# Nanobody variants against a DUF2147 domain-containing protein

Target, a DUF2147 domain-containing protein from Pseudomonadota: MKKIIGALLLCLHAGLGQAAGTYDGIWTIDDLPEAGYLMISENNGRVIFAGLNPPDFDGNRRWGASWGDIKDGRVRLTRLINDNIDAVTDVVFTSATTLTLTQKSCRPINPNYVCSLPNGVAFAATKIW

Starting nanobody binder, numbered sequentially: QVQLQESGGGLVQAGGSLRLSCAASGSITNLGYVTWYRQAPGKQREWVATMLKIGRKFYASSVEGRFTLSRDNAKNTVYLQMNSLKPEDTAVYYCNLLQRKTYYWGQGTQVTVSS

A model of the two together, with the target as the first chain:
């Protein structure tokens, strides 16, 4: 009975697909609404941020993603793909719908790309969907 | 469409001052997120200073206390006042405007600080 009930609950979770994480959604940076959108996905203690990057110096618009392990509402993001920059960003989720992000460092790898955020400055962001 | 024009660069002795201008023209909705970058020979472009839409200003630690941002909304122009210049400030200075999810770049203005 207990083993069957436990297995059924696990199957139901797997059969329903990925349950929405607390921070899943589409977010905007409050002071920079023109910078575009961030998509956040949280699964099993890991957070992925994906977004369309602003155009680089040659005018090309590229997308990027970064990831990190979340603990106590905090995560340090490193680049997952798109080798245009090497950046470290600290994120603090302040509620299910609010966060702050602070770029700690940013170095261009692609010489036509520029780091677009100032280092050491906290920006608030809000979940809009 | 937006065009940016930097001006005010030149040759100056160490300890001197220059004021850079970044004039915006065309389809300007505001002088929102404006950033100065610089690039020295053989180096990556680096962030210098940023002015937000609401007027908050941020500076790289290497220039804080020496450089000052200001703007003239009537002229659609942002200024970078550079005081106590050092030879390591020698670079091409670029202004950048973020408007409607697009970055606009100027062509740059050379600043040379002789020792």
């Amino acid at each position: 009975m207990k083993k069957i009930i436990g297995a059924l609950l696990l199957c139901l979770h797997a059969g329903l697909g990925q349950a929405a994480g607390t921070y899943d959604g589409i977010w905007t940076i409050d002071d920079l609404p023109e910078a575009g959108y961030l998509m956040i996905s949280e699964n099993n203690g890991r957070v992925i941020f994906a977004g369309l990057n602003p155009p680089d110096f040659d005018g090309n618009r590229r997308w990027g993603a970064s990831w990190g392990d979340i603990k106590d509402g905090r995560v340090r993001l490193t680049r997952l793909i798109n080798d245009n920059i090497d950046a470290v960003t600290d994120v603090v989720f302040t509620s299910a719908t609010t966060l702050t992000l602070t770029q700690k460092s940013c170095r261009p790898i692609n010489p036509n790309y520029v780091c677009s955020l100032p280092n050491g400055v906290a920006f608030a962001a809000t979940k809009i969907w | 469409q937006v065009q940016l024009q930097e001006s005010g660069g030149g040759l100056v002795q160490a300890g001197g001052s220059l004021r850079l201008s970044c004039a915006a023209s065309g389809s300007i909705t505001n002088l929102g997120y404006v950033t100065w970058y610089r690039q020295a020979p053989g180096k990556q472009r680096e962030w210098v200073a940023t002015m937000l839409k609401i007027g908050r200003k941020f500076y790289a630690s290497s220039v804080e206390g020496r450089f000052t941002l200001s703007r003239d909304n009537a002229k659609n122009t942002v200024y970078l006042q550079m005081n106590s210049l050092k030879p390591e400030d020698t670079a091409v200075y670029y202004c950048n405007l973020l408007q409607r999810k697009t970055y606009y770049w100027g062509q740059g203005t050379q600043v040379t600080v002789s020792s």

All structures and binding effects described here are computed predictions, not experimental findings.

1. The first variant carried I54S in CDR2, where Ile54 had no stable contact with the target. Put simply, the mutation was predicted to make the binder hold the target more tightly, and this variant became the parent sequence. Ser54 hydrogen-bonded to target Asp31 through both its backbone and its hydroxyl, while binder Arg56 gained a salt bridge to the same residue. A small polar side chain probably suited this carboxylate better than a hydrocarbon did.

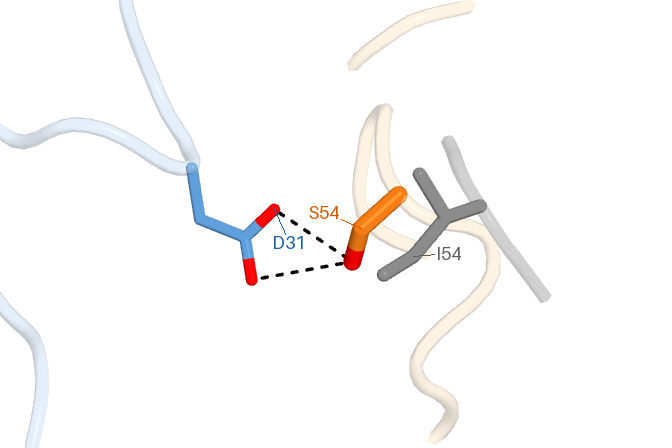
I54S beside target Asp31, with the old side chain in gray, the new one in orange and target residues in blue. Throughout, dashed lines are the polar contacts of just the one model drawn; the description keeps to bonds found in a majority of the models.

2. Y33K in CDR1 was combined with K101L in CDR3. Tyr33 had contacted target Leu32 and Leu117 and hydrogen-bonded to Ser116; Lys101 had lain against target Gly36 and Tyr37, with backbone bonds to Glu34 and Arg61. With both mutations included, the binder was expected to outbind the parent sequence, and both were carried forward. Lys33 retained the Leu32 contact and bonded through its backbone to Glu34. Leu101 kept both backbone bonds and moved against Glu34 and Ala35. A closer fit around Glu34 may have helped, but neither mutation could be credited alone.

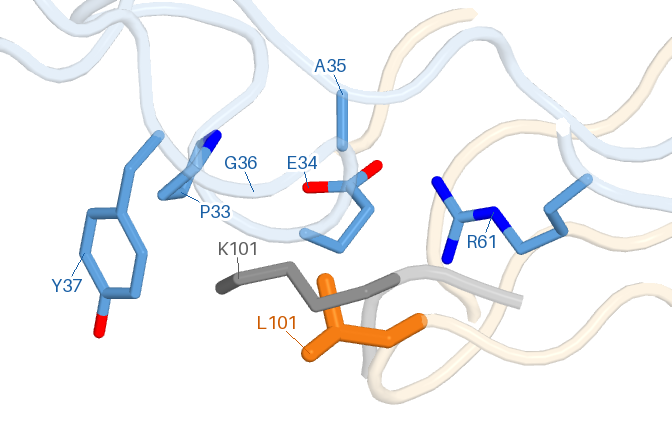
K101L with target Pro33, Glu34, Ala35, Gly36, Tyr37 and Arg61.

3. R56G in CDR2 and L98W in CDR3 replaced an arginine paired with target Asp31 and a leucine resting against target Glu34 and Ala35. The pair rendered the binder far less potent in the prediction and was discarded. No reliable binding arrangement emerged. Loss of the salt bridge, crowding by tryptophan, or both could have been responsible.

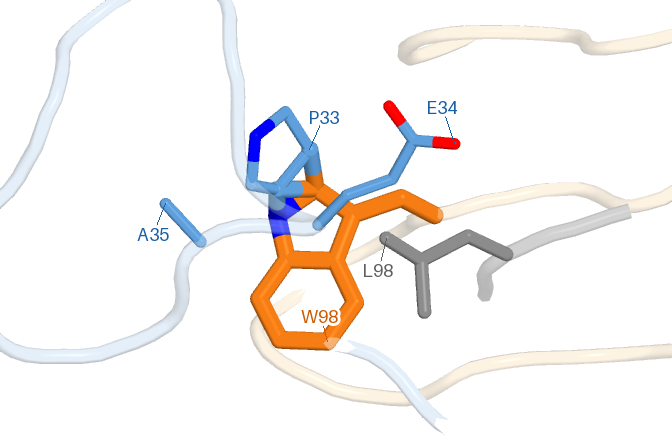
L98W with target Pro33, Glu34 and Ala35.

4. T35L altered a CDR1 threonine that only grazed target Ser116. Predicted engagement of the target persisted essentially unchanged, and the parent sequence was retained. Leu35 also just brushed Ser116, while binder Tyr37 exchanged its contact with target Val114 for one with Phe57. The larger side chain apparently fitted without finding useful new surface.

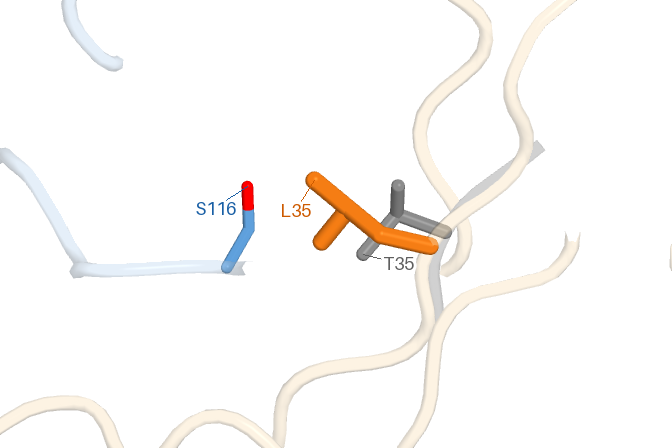
T35L beside target Ser116.

5. This variant combined S54Y and F58P in CDR2 with L101W. Ser54 had bonded to target Asp31, Phe58 had covered target Pro118, Val121 and Phe123, and Leu101 had met target Glu34 and Ala35. In short, the set was predicted to loosen binding and was not kept. Tyr54 touched Asp31 without a hydrogen bond, Pro58 reached only Val121, and binder Trp47 and Thr50 lost contacts with target Ser116. Trp101 added a bond to the Glu34 backbone and reached target Gly36 and Tyr37, but the losses around CDR2 plausibly outweighed this.

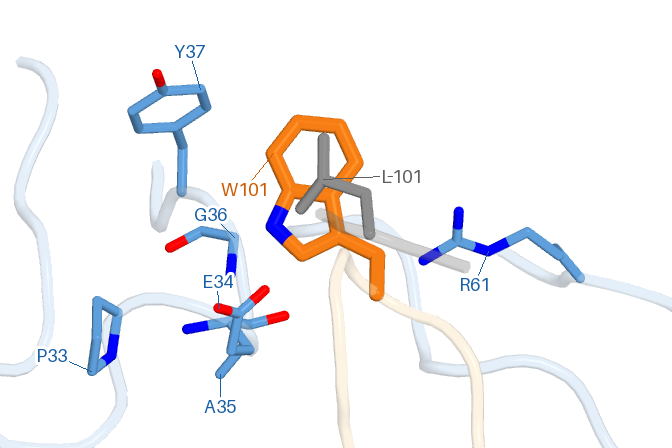
L101W with target Pro33, Glu34, Ala35, Gly36, Tyr37 and Arg61.

6. L98N put a polar amide in place of the leucine next to target Glu34 and Ala35. With this mutation, the binder was expected to outperform the parent sequence, which it replaced. Asn98 touched only Glu34, and binder Tyr37 gained target Phe57. Binder Lys33 lost target Leu32, while Leu101 lost Ala35 and its backbone bond to Glu34. These contacts did not readily explain the gain, although an amide may have been a better neighbor for the acidic Glu34.

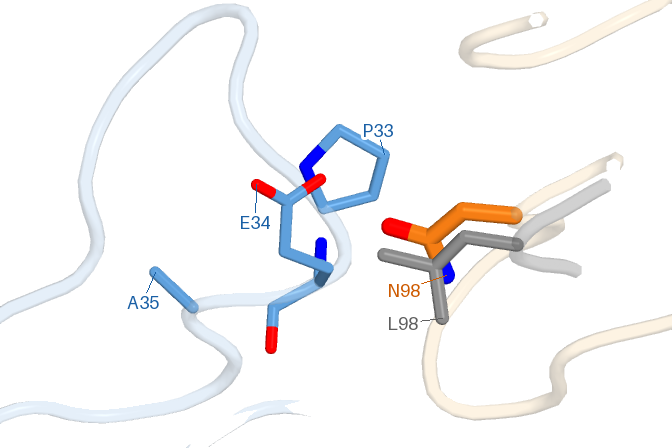
L98N with target Pro33, Glu34 and Ala35.

7. T35S removed a methyl group from the threonine at the edge of target Ser116. The mutation was computed to leave the binder less potent, so Thr35 stayed. Ser35 had no lasting target contact, and binder Thr50 lost its hydrogen bond to the Ser116 backbone. Since leucine had been tolerated, some bulk here may have been needed to support neighboring residues.

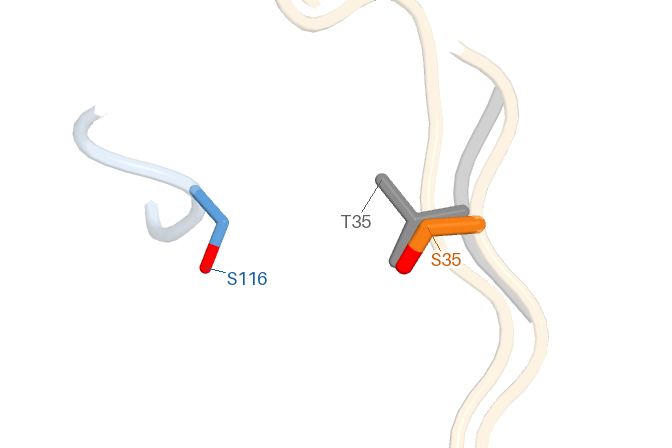
T35S beside target Ser116.

8. K33H, R56L and R100M replaced a basic residue in each CDR. In the current parent sequence, Lys33 formed a salt bridge with target Glu34, Arg56 bonded to the backbone of target Ala122, and Arg100 skimmed target Pro33 and Glu34. Modelled engagement waned sharply, and the set was dropped. His33 contacted target Leu32, Pro33 and Glu34 without a salt bridge, while Leu56 and Met100 made no consistent contact. The Ser54 bond to target Asp31 also disappeared. Removing so much positive charge near two acidic residues was a likely cause, though no single mutation was isolated.

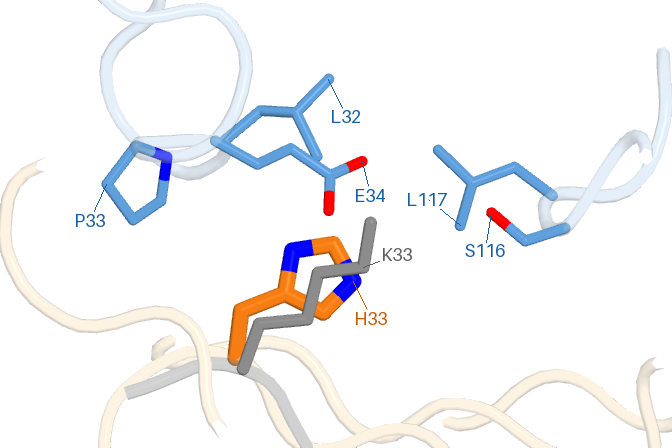
K33H with target Leu32, Pro33, Glu34, Ser116 and Leu117.

9. L52K and F58Y changed two hydrophobic CDR2 residues. Leu52 had sat against target Asp31, Leu32 and Phe123, and Phe58 against target Leu117, Pro118 and Val121. Put simply, the pair was predicted to weaken binding greatly, and it was set aside. The variant could not be placed on the target with confidence. Adding a charge and a hydroxyl to this largely nonpolar patch may have cost more in shedding water than the new groups could recover.

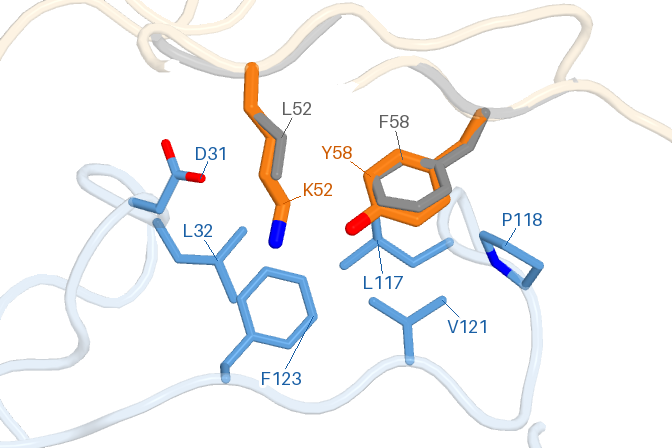
L52K and F58Y laid onto the earlier design's pose, with target Asp31, Leu32, Leu117, Pro118, Val121 and Phe123.

10. Y103W enlarged a CDR3 aromatic residue that had contacted target Glu34, Pro54 and Pro55 and hydrogen-bonded to the Glu34 backbone. With this mutation, the binder was expected to track the parent sequence closely, and Tyr103 was retained. Trp103 kept both prolines and reached target Arg61, but gave up Glu34; the backbone bond from binder Leu101 to Arg61 was also lost. Gains and losses appeared to cancel, with either ring able to cover the prolines.

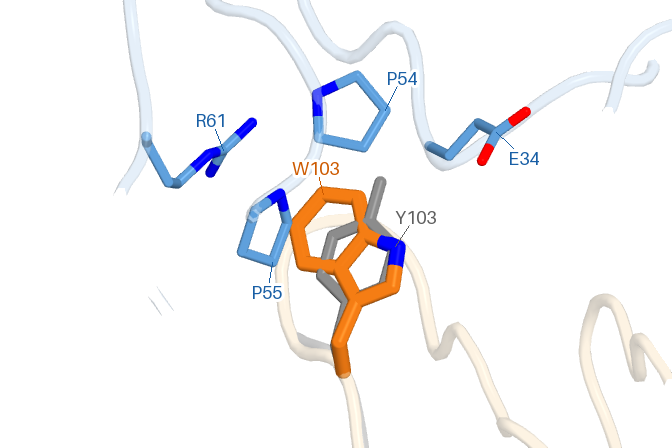
Y103W with target Glu34, Pro54, Pro55 and Arg61.

11. F58M substituted a flexible chain for the ring lying on target Leu117, Pro118 and Val121. In the model, this rendered the binder far less potent, and Phe58 stayed. Met58 touched Pro118, Val121 and Phe123 but not Leu117. In the framework, Trp47 lost its contact and hydrogen bond with target Ser116, and Tyr37 lost target Phe57. Hydrophobicity alone seemed insufficient; the rigid ring may also have helped seat the adjacent framework.

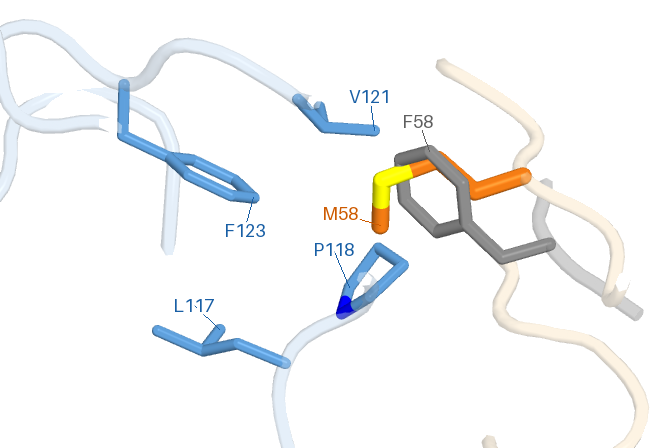
F58M with target Leu117, Pro118, Val121 and Phe123.

12. K33R was combined with L52H and K53R in CDR2. Lys33 had paired with target Glu34, Leu52 had contacted target Asp31, Leu32 and Phe123, and Lys53 had no persistent partner. Predicted engagement fell steeply, and none of the mutations was adopted. No dependable bound structure was obtained. Both arginines preserved charge, so suspicion fell on the polar replacement of Leu52, as in variant 9, although that position was never changed alone.

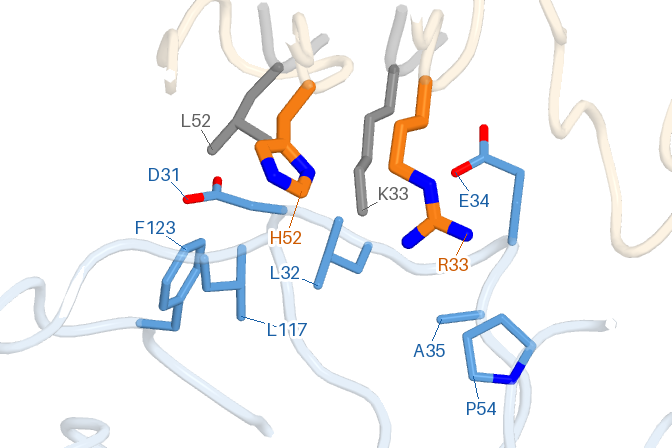
L52H and K33R with target Asp31, Leu32, Glu34, Ala35, Pro54, Leu117 and Phe123.

13. N98F placed an aromatic ring where asparagine had touched target Glu34. In plain terms, the mutation was predicted to make the binder hold less tightly, and it was not kept. Phe98 still contacted only Glu34, and binder Leu101 lost its backbone bond to target Arg61. That bond had also vanished in variant 10 without a net penalty, so nonpolar bulk beside the carboxylate was the likelier cause.

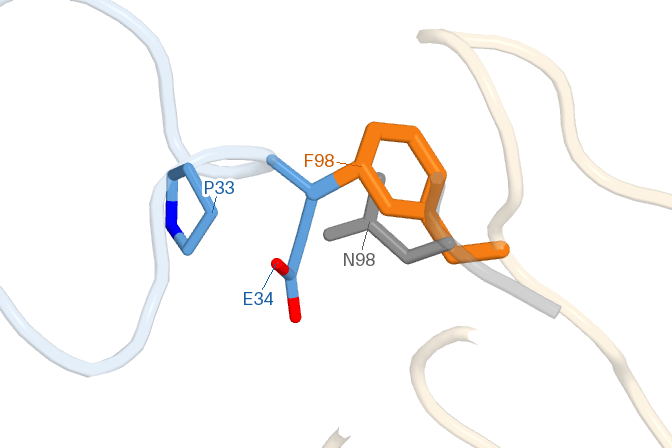
N98F with target Pro33 and Glu34.

14. This variant carried S54W, L101I and Y103D. Ser54 had bonded to target Asp31, the Leu101 backbone to target Arg61, and Tyr103 to the backbone of target Glu34 while covering Pro54 and Pro55. With all three included, the binder was expected to fall far short of the parent sequence, which was retained. Trp54 touched Asp31 without bonding, Ile101 only brushed Glu34 and Arg61, and Asp103 reached just Pro55. A new bond from binder Lys33 to target Ser116 apparently could not offset the lost hydrogen bonds and aromatic cover.

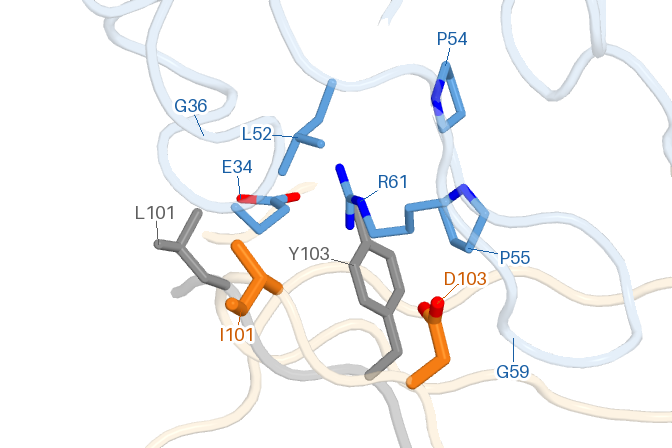
Y103D and L101I with target Glu34, Gly36, Leu52, Pro54, Pro55, Gly59 and Arg61.

15. N98M exchanged the amide beside target Glu34 for a flexible nonpolar chain. The mutation was predicted to lower potency, and Asn98 remained. Met98 contacted Glu34 and Ala35, and binder Leu101 regained Ala35, but binder Tyr37 lost target Phe57 and binder Phe58 lost target Leu117. Leucine, phenylalanine and methionine had thus all fared worse than asparagine, suggesting that a compact polar residue suited this site.

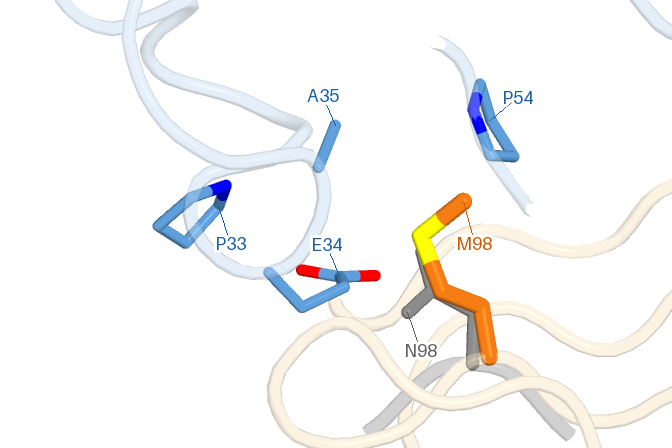
N98M with target Pro33, Glu34, Ala35 and Pro54.

16. F58Y, this time alone, added a hydroxyl to the ring contacting target Leu117, Pro118 and Val121. Computed engagement waned, and the parent sequence was retained. Tyr58 kept Pro118 and Val121 but lost Leu117, suggesting that the hydroxyl fitted poorly on this nonpolar surface. The decline was smaller than in variant 9, which implied that L52K had added to the damage there.

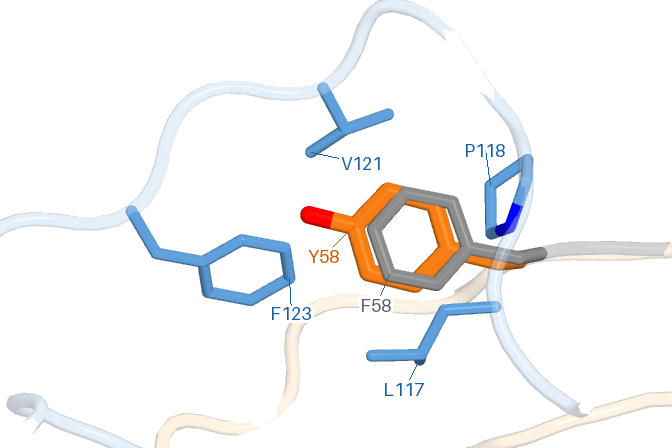
F58Y with target Leu117, Pro118, Val121 and Phe123.

17. K53R, R100H and Y103W were introduced together. Lys53 had lacked a regular contact, Arg100 had grazed target Pro33 and Glu34, and Tyr103 had met target Glu34, Pro54 and Pro55. Put simply, the combination was predicted to tighten binding, and it was carried forward. Arg53 formed a salt bridge with Glu34, His100 only skimmed that residue, and Trp103 spanned target Ala35, Pro54, Pro55 and Arg61. Binder Leu101 traded its backbone bond to Arg61 for one to Glu34. Because Y103W alone had been neutral, the new salt bridge was a plausible source of the gain, though K53R was not isolated.

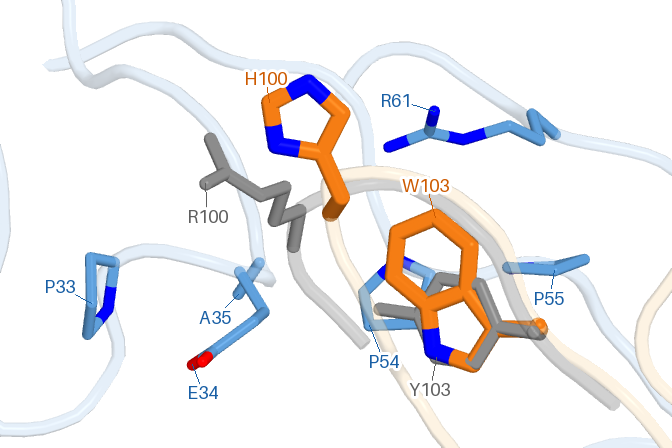
Y103W and R100H with target Pro33, Glu34, Ala35, Pro54, Pro55 and Arg61.

Variant 17 was the best design overall, differing from the start by Y33K, K53R, I54S, L98N, R100H, K101L and Y103W. It was predicted to bind far better than the starting nanobody, with moderate confidence in the modelled interface.

Final sequence: QVQLQESGGGLVQAGGSLRLSCAASGSITNLGKVTWYRQAPGKQREWVATMLRSGRKFYASSVEGRFTLSRDNAKNTVYLQMNSLKPEDTAVYYCNLNQHLTWYWGQGTQVTVSS

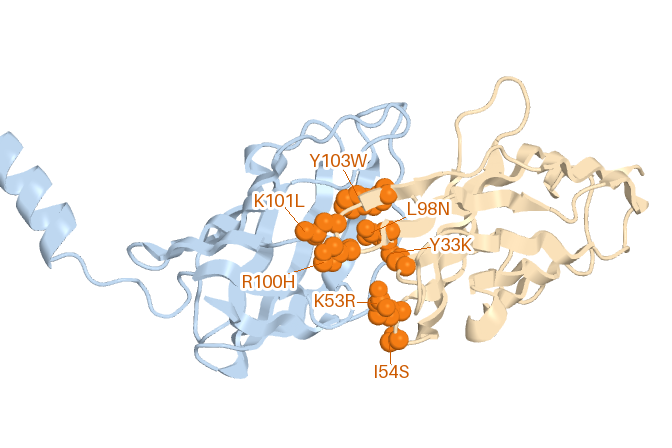
The final complex, with the target in pale blue, the binder in pale orange and side chains that differ from the start as orange spheres.

The predictions favored polar and basic partners for the target's two acidic loop and helix residues, Asp31 and Glu34. In the final model, binder Ser54 and Arg56 engaged Asp31, while Arg53, Asn98 and the backbone of Leu101 engaged Glu34. They also favored nonpolar cover nearby: binder Leu52 on target Leu32 and Phe123, Phe58 on target Leu117, Pro118, Val121 and Phe123, and an aromatic ring at binder position 103 on target Pro54 and Pro55. The framework completed the interface, with binder Trp47 and Thr50 bonding to the backbone of target Ser116, and binder Tyr37, Arg45 and Trp105 meeting target Phe57.

Single mutations argued against replacing binder Phe58, placing a large nonpolar residue at position 98, or shrinking Thr35. Combined mutations argued, less conclusively, against polar residues at position 52, bulky aromatics at 54, aspartate at 103, and removing the positive charges that faced target Asp31 and Glu34.